The starting design was a 118-residue nanobody modelled against a protein of toluene monooxygenase from Pseudomonadota. Structures and binding effects alike were computed with a model, not measured.

Target sequence: MALFPIIGRFEGDFVPHLCPVDTDDTMPVIAEKVAVHSVARRVPPNPDAQGYEVLVDGEVIAEDRTLGELNLAPLYWVDVRWKRA

Starting nanobody: QVQLVETGGGLVQPGGSLKLSCAASGSSISLYAMGWYRQAPGKQRELVATMFTDGGIWSEDSVKGRFTISRDNAKNTVYLQMNSLKPEDTAVYYCNAIDTDRNLEQYWGQGTQVTVSS

The predicted pose of the binder on its target:
């Protein structure tokens, strides 16, 4: 496990964040680390949502993948949004 | 508004060591993600190591185990200890501060040359 810097932005937020994440983090964990900067701040909470999903280069990443498996460059842009059922 | 000044570069033989310093003024380094980048001739500037606001660190695989980022908040200074230097490490090294909460606004030093050569 090792810290890794990504740039995260939650859908609907105008402010991206430099987020320390761990190479062992799965997608739900990464999503929470990004969402904490946006949800209940510039993005309203969504009590009906069934969690978050993570997108890299416009593609939803499977929840069981880890950050390390993606082989991203440091400071890579990662989008997060409410999961769509 | 933070100003950054790097020192400690120079000429060193392969296998040698250098310690770079980045003195900050105008704001506390604890408010920023502090980083060291390098740029070799004809290449893009690349992130080498960073220290997050909470003190956690990351470093690029090619320097992991050889380079160590650290800080001294009392001196408002960030360091890069470079050991086991290789000719491939030859570059201008830049200190960088990123405001993680202000649209990732970045502040850069002027750079310090590191040359690793026989």
């Amino acid at each position: 496990m090792a810290l890794f810097p990504i740039i995260g932005r939650f859908e609907g937020d105008f402010v991206p964040h430099l987020c320390p994440v761990d190479t062992d983090d799965t997608m739900p964990v990464i999503a929470e680390k990004v969402a904490v900067h946006s949800v209940a701040r510039r993005v309203p909470p969504n009590p009906d949502a069934q969690g978050y999903e993570v997108l890299v280069d416009g593609e939803v990443i499977a929840e069981d993948r880890t950050l390390g498996e993606l082989n991203l460059a440091p400071l890579y842009w990662v989008d997060v949004r409410w999961k769509r059922a | 508004q933070v100003q950054l000044v790097e020192t400690g570069g120079g000429l060193v033989q392969p296998g040698g060591s250098l310690k770079l310093s980045c003195a900050a003024s105008g704001s506390s380094i604890s408010l920023y993600a502090m980083g060291w980048y390098r740029q070799a001739p004809g290449k893009q500037r690349e992130l080498v190591a960073t220290m997050f606001t909470d003190g956690g660190i990351w470093s690029e695989d090619s320097v992991k185990g050889r380079f160590t980022i650290s800080r001294d908040n009392a001196k408002n200074t960030v360091y890069l200890q470079m050991n086991s230097l290789k000719p491939e490490d030859t570059a201008v090294y830049y200190c960088n501060a990123i405001d993680t909460d202000r649209n990732l606004e970045q502040y850069w030093g002027q750079g310090t040359q590191v040359t690793v050569s026989s």

Numbering runs sequentially along each chain, without an antibody scheme. The nanobody lay across a largely nonpolar patch of strands and loops. In CDR2, Phe52 packed against the target's Leu3, Pro5, Leu18 and Pro20, Trp58 against its Leu3, Phe4, Pro5 and Pro74, and Thr50 against its Pro5. In CDR3, Leu104 covered target Ile7, Pro16, His17 and Leu18, while Thr100 made a backbone hydrogen bond to His17. The binder's Ala33, Ile98 and Thr100 also met target Leu18, and framework Leu47 rested on target Leu75.

Each mutant was compared with the parent sequence, the best design up to that point.

## Mutant 1

F52Y+G56N reduced predicted binding. Tyrosine added a hydroxyl to a ring in nonpolar surroundings, and asparagine put a side chain where Gly56 had grazed target Leu3. Either could have been unwelcome, but no reliable pose emerged to show which.

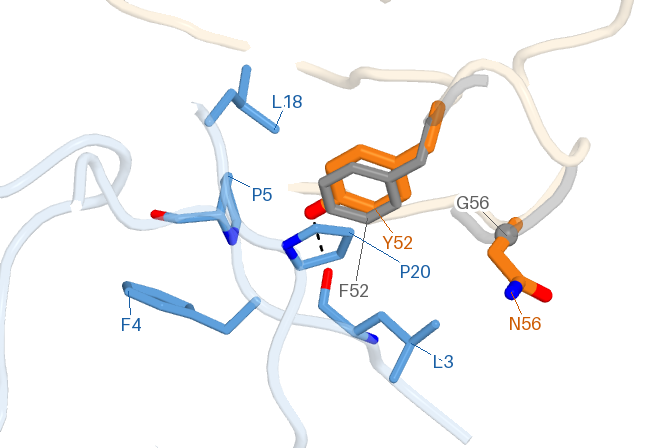
F52Y+G56N near target Leu3, Pro5, Leu18 and Pro20, with old side chains gray, new ones orange and target residues blue. Only one of the repeated predictions is pictured each time, with dashes for its possible hydrogen bonds; the discussion ignores those that don't recur across predictions.

## Mutant 2

The predicted effect of G56V+N103L was negative. Both positions had only brushed the target, Gly56 at Leu3 and Asn103 at Phe14, Val15 and Pro16. The model could not place this mutant with confidence. Branched valine may have suited the CDR2 loop less well than flexible glycine.

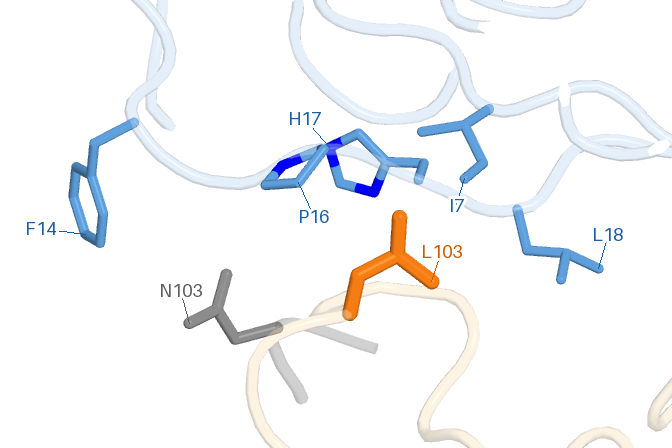
N103L beside target Phe14, Pro16 and His17.

## Mutant 3

With I57T+T100D+N103L, predicted binding improved, and this mutant became the parent sequence. Asp100 hydrogen-bonded to target His17, packed against it and bonded to the backbone of Leu18, plausibly because a carboxylate can accept several hydrogen bonds. Leu103 turned a glancing contact into nonpolar packing on target Val15. Thr57 stayed marginal, and the binder's Ala33 lost its packing on target Leu18. The gain could not be assigned to one edit.

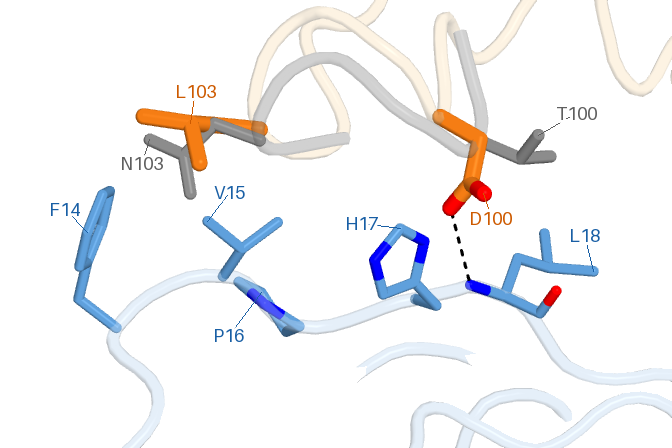
T100D+N103L with target Val15, Pro16, His17 and Leu18.

## Mutant 4

F52M+W58L sharply reduced predicted binding and left no dependable pose. The two rings had together covered target Leu3, Phe4, Pro5, Leu18, Pro20 and Pro74. Methionine and leucine are also hydrophobic, so the loss suggested that broad, flat shape mattered, as it often does against proline.

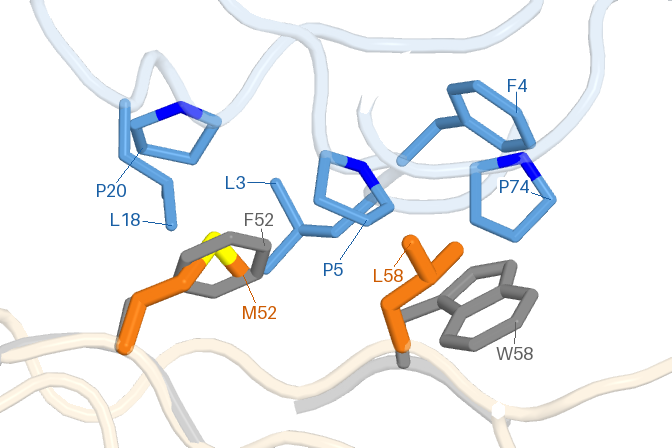
F52M+W58L laid onto the parent's pose, near target Leu3, Pro5, Pro20 and Pro74.

## Mutant 5

G56S+D100S had a strongly negative predicted effect. Ser56 still only grazed target Leu3. Ser100 packed on target Leu18 and bonded to it backbone to backbone, but the hydrogen bond to His17 disappeared. The binder's Leu103 also left target Val15, and Leu104 left His17, hinting that aspartate had helped seat CDR3.

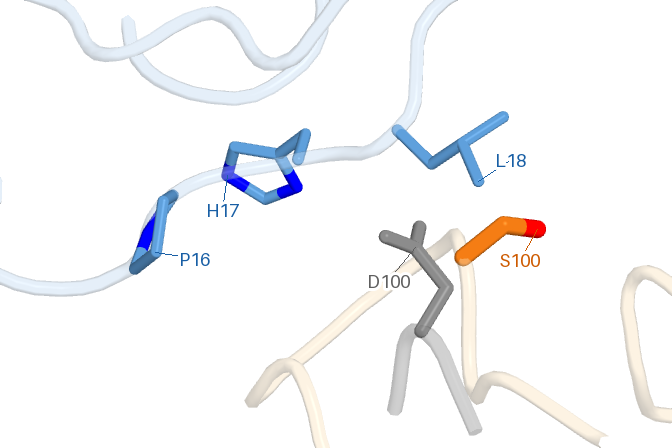
D100S beside target Pro16, His17 and Leu18.

## Mutant 6

Predicted binding fell steeply with F52N+G56S, and the pose became uncertain. Small, polar asparagine was probably a poor substitute for a ring lying among the target's leucines and prolines, though the loss of Gly56 may have contributed.

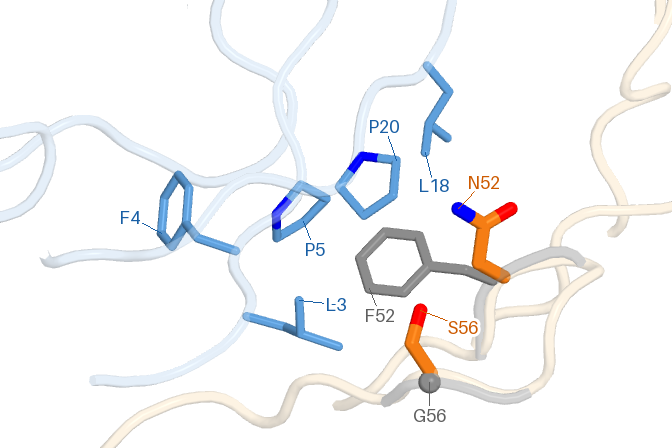
F52N+G56S laid onto the parent's pose, near target Leu3, Pro5, Leu18 and Pro20.

## Mutant 7

F52Y+I98E+L104Y greatly reduced predicted binding, with no trustworthy pose. All three original residues had packed on target Leu18. Adding two hydroxyls, extra bulk and a charge around that leucine probably spoiled a nonpolar fit.

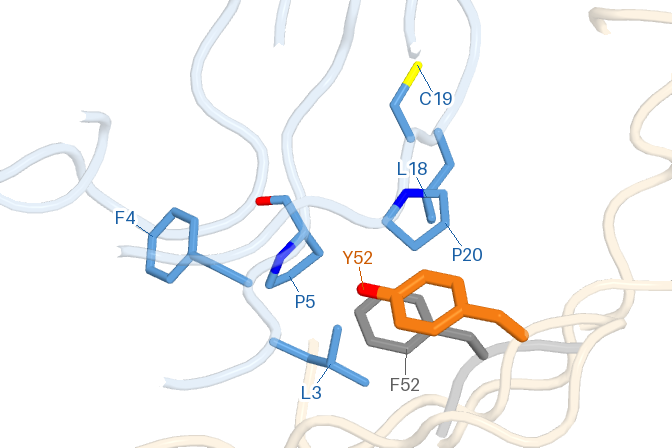
F52Y with target Leu3, Pro5, Leu18 and Pro20.

## Mutant 8

For F52I+D100V+L104F, the predicted effect was again strongly negative. No convincing complex formed, so the explanation rested on chemistry. Isoleucine lacked the flat face of Phe52, valine lacked the carboxylate that had engaged target His17, and phenylalanine may have crowded the space of Leu104.

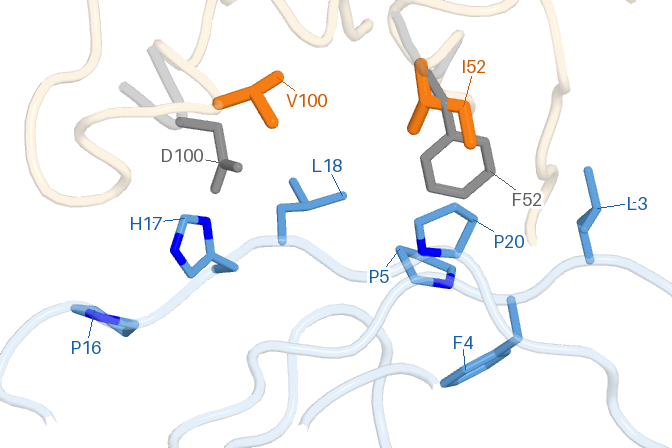
F52I+D100V laid onto the parent's pose, near target Pro5, His17, Leu18 and Pro20.

## Mutant 9

W58Y+L103P lowered predicted binding by a wide margin. The smaller Tyr58 kept target Phe4, Pro5 and Pro74 but missed Leu3, and the binder's Thr50 came off Pro5. Pro103 traded target Val15 for Ile7, Pro16 and His17. Asp100 exchanged its earlier hydrogen bonds for a backbone-to-backbone bond with target Leu18, while the binder's Asp101 took over His17. Rigid proline may have reshaped CDR3, and its new contacts brought no net benefit.

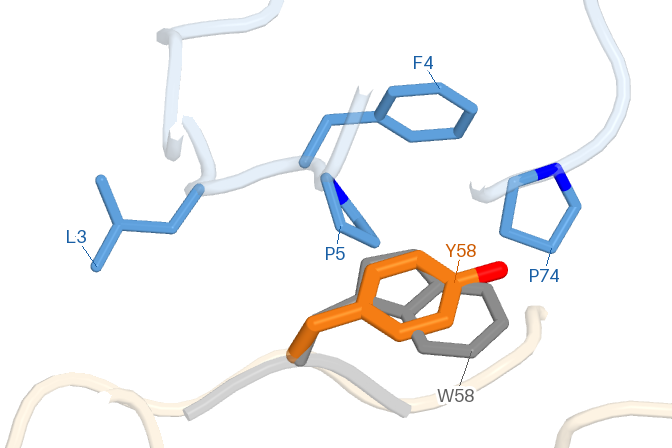
W58Y against target Leu3, Phe4, Pro5 and Pro74.

## Mutant 10

W58Y+L103P+Q106K also left predicted binding far below that of the parent sequence. It repeated the previous pair and added lysine at a CDR3 position with no steady target contact. The extra edit offered no rescue, and the pose was now unresolved.

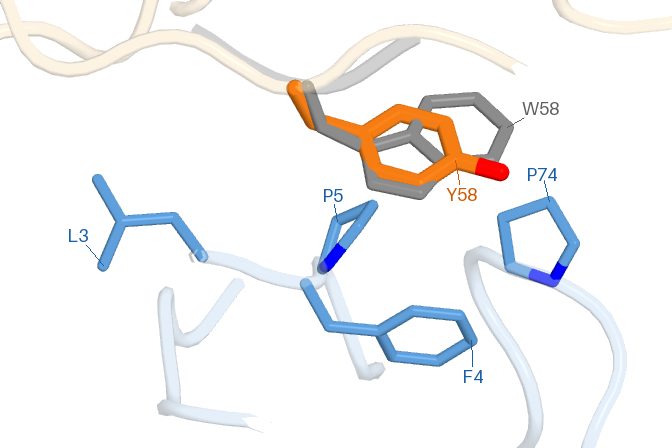
W58Y near target Phe4, Pro5 and Pro74.

## Mutant 11

A large drop in predicted binding followed A33P+F52P+G56Y. Ala33 and Gly56 had been at the fringe of the interface, whereas Phe52 had been central. Two prolines and a bulky tyrosine could have distorted CDR1 and CDR2, but the pose was too uncertain to tell.

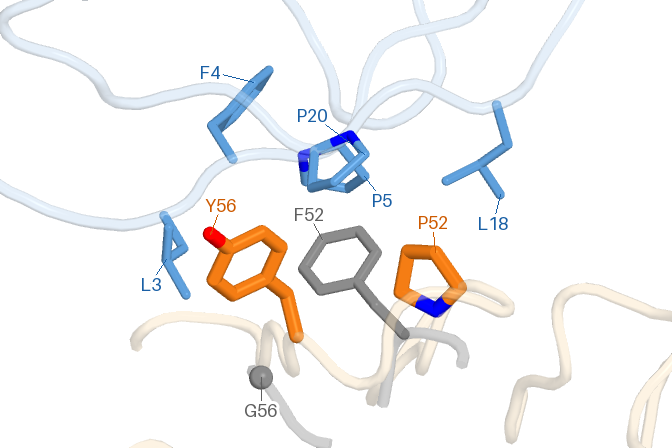
F52P+G56Y near target Leu3, Pro5, Leu18 and Pro20.

## Mutant 12

T53I+L104N improved predicted binding and gave the new parent sequence. Position 53 made no steady contact before or after. The pose shifted, with Asn104 touching target Val15 instead of the broader patch leucine had covered. The binder's Asp101 gained packing and a backbone-to-backbone bond with target Leu18, and Arg102 reached Val15. Meanwhile Leu47, Thr50 and Trp58 lost target Pro74, Pro5 and Leu3, respectively. These trades did not clearly explain the improvement.

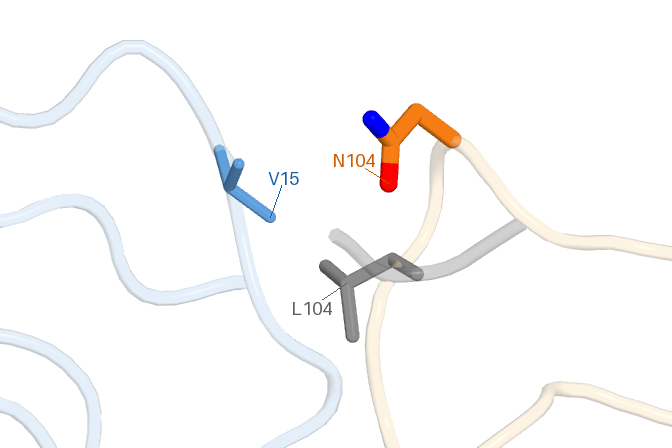
L104N beside target Val15, with the old binder laid onto the new pose.

## Mutant 13

The predicted effect of D101K+N104I was strongly negative. The pose moved again, and Ile104 packed on target Pro16 instead of Val15. Lys101 lost aspartate's contacts with target Leu18 and merely brushed Val15, while the binder's Arg102 and Leu103 left Val15 and Ile7, respectively. New contacts from Ala33 and Asp100 did not compensate. Reversing the charge at 101 may have unsettled CDR3.

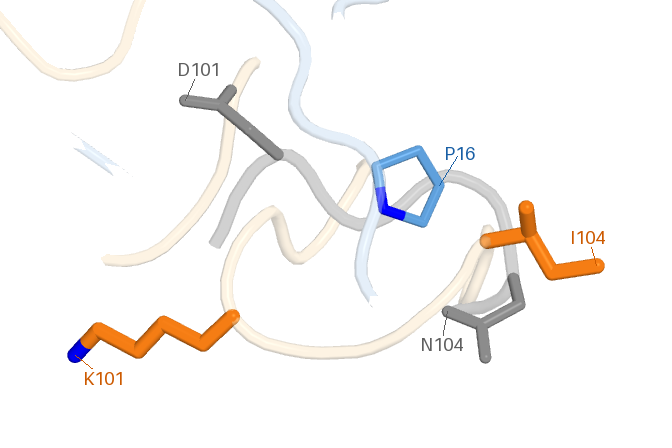
D101K+N104I with target Pro16, the old binder laid onto the new pose.

## Mutant 14

I98L+D101T+R102N markedly reduced predicted binding. Leu98 still packed on target Leu18. Asn102 kept target Val15 and removed a positive charge near the target's Arg41 and Arg42, which might have been expected to help. Thr101, however, made a backbone hydrogen bond to target His17, leaving its former Leu18 contacts to Asp100. The contacts gave no clear reason for so large a loss.

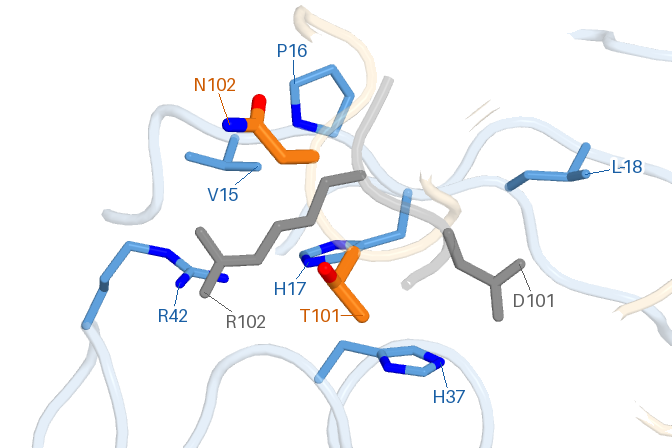
D101T+R102N near target Val15, His17, Leu18 and Arg42.

## Mutant 15

Predicted binding improved with T50L+N104L, which was carried forward as the parent sequence. Leu50 reached target Pro5, which threonine had ceased to touch, and the restored Leu104 again covered target Ile7, Pro16, His17 and Leu18. As the pose shifted, Asp100 regained target His17 and Leu47 regained Pro74, while Asp101 and Arg102 let go of Leu18 and Val15. This mutant differed from mutant 3 only by T50L+T53I, so its advantage over that design lay in those edits, plausibly through the longer nonpolar side chain at 50.

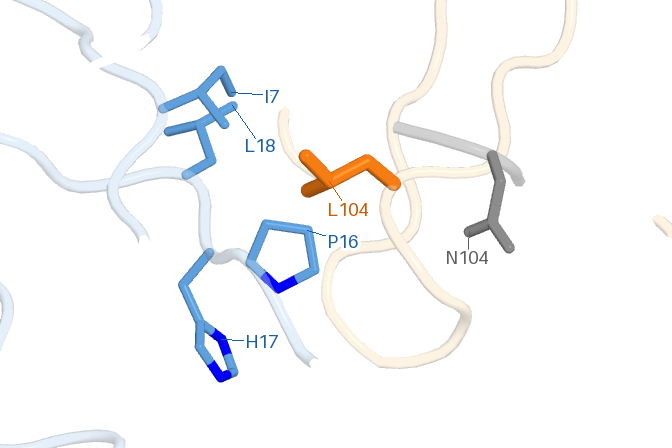
N104L with target Ile7, Pro16, His17 and Leu18, the old binder laid onto the new pose.

## Mutant 16

D54A+Q106E left predicted binding essentially unchanged, and the parent sequence was kept. Neither position had a steady target contact before or after, which probably explained why moving a negative charge from CDR2 to CDR3 mattered so little.

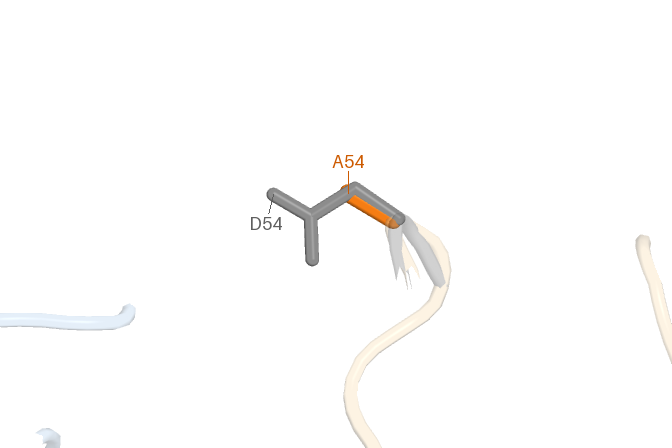
D54A, with no target residue close enough to be drawn.

## What the predictions favored

The best design was mutant 15, carrying T50L+T53I+I57T+T100D+N103L. Its predicted binding was far better than that of the starting nanobody, and its interface was modelled with confidence.

Final sequence: QVQLVETGGGLVQPGGSLKLSCAASGSSISLYAMGWYRQAPGKQRELVALMFIDGGTWSEDSVKGRFTISRDNAKNTVYLQMNSLKPEDTAVYYCNAIDDDRLLEQYWGQGTQVTVSS

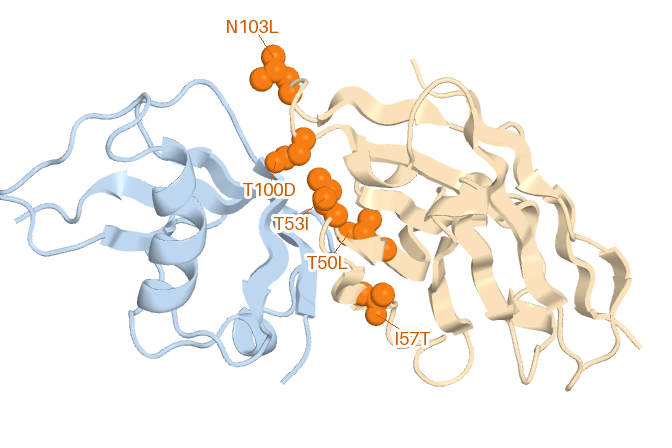
The final complex, with the target pale blue, the binder pale orange and side chains that differ from the start as orange spheres.

The predictions favored broad aromatic rings at binder positions 52 and 58, with phenylalanine on target Leu3, Pro5, Leu18 and Pro20, and tryptophan on Phe4, Pro5 and Pro74. Aliphatic side chains completed the cover: Leu47 on target Pro74 and Leu75, Leu50 on Pro5, Ile98 on Leu18, Leu103 on Val15, and Leu104 on the patch from Ile7 to Leu18, although asparagine at 104 was accommodated in a shifted pose. The favored polar anchor was Asp100, hydrogen-bonding to target His17 and the Leu18 backbone.

Every mutant that replaced the binder's Phe52, Gly56, Trp58, Ile98, Asp100 or Asp101, or introduced proline, had reduced predicted binding. Those edits always came with others, so the individual blame remained uncertain. Overall, the predictions favored keeping those residues, avoiding charge on the nonpolar face around target Leu18, and extending aliphatic packing at the edges of the interface.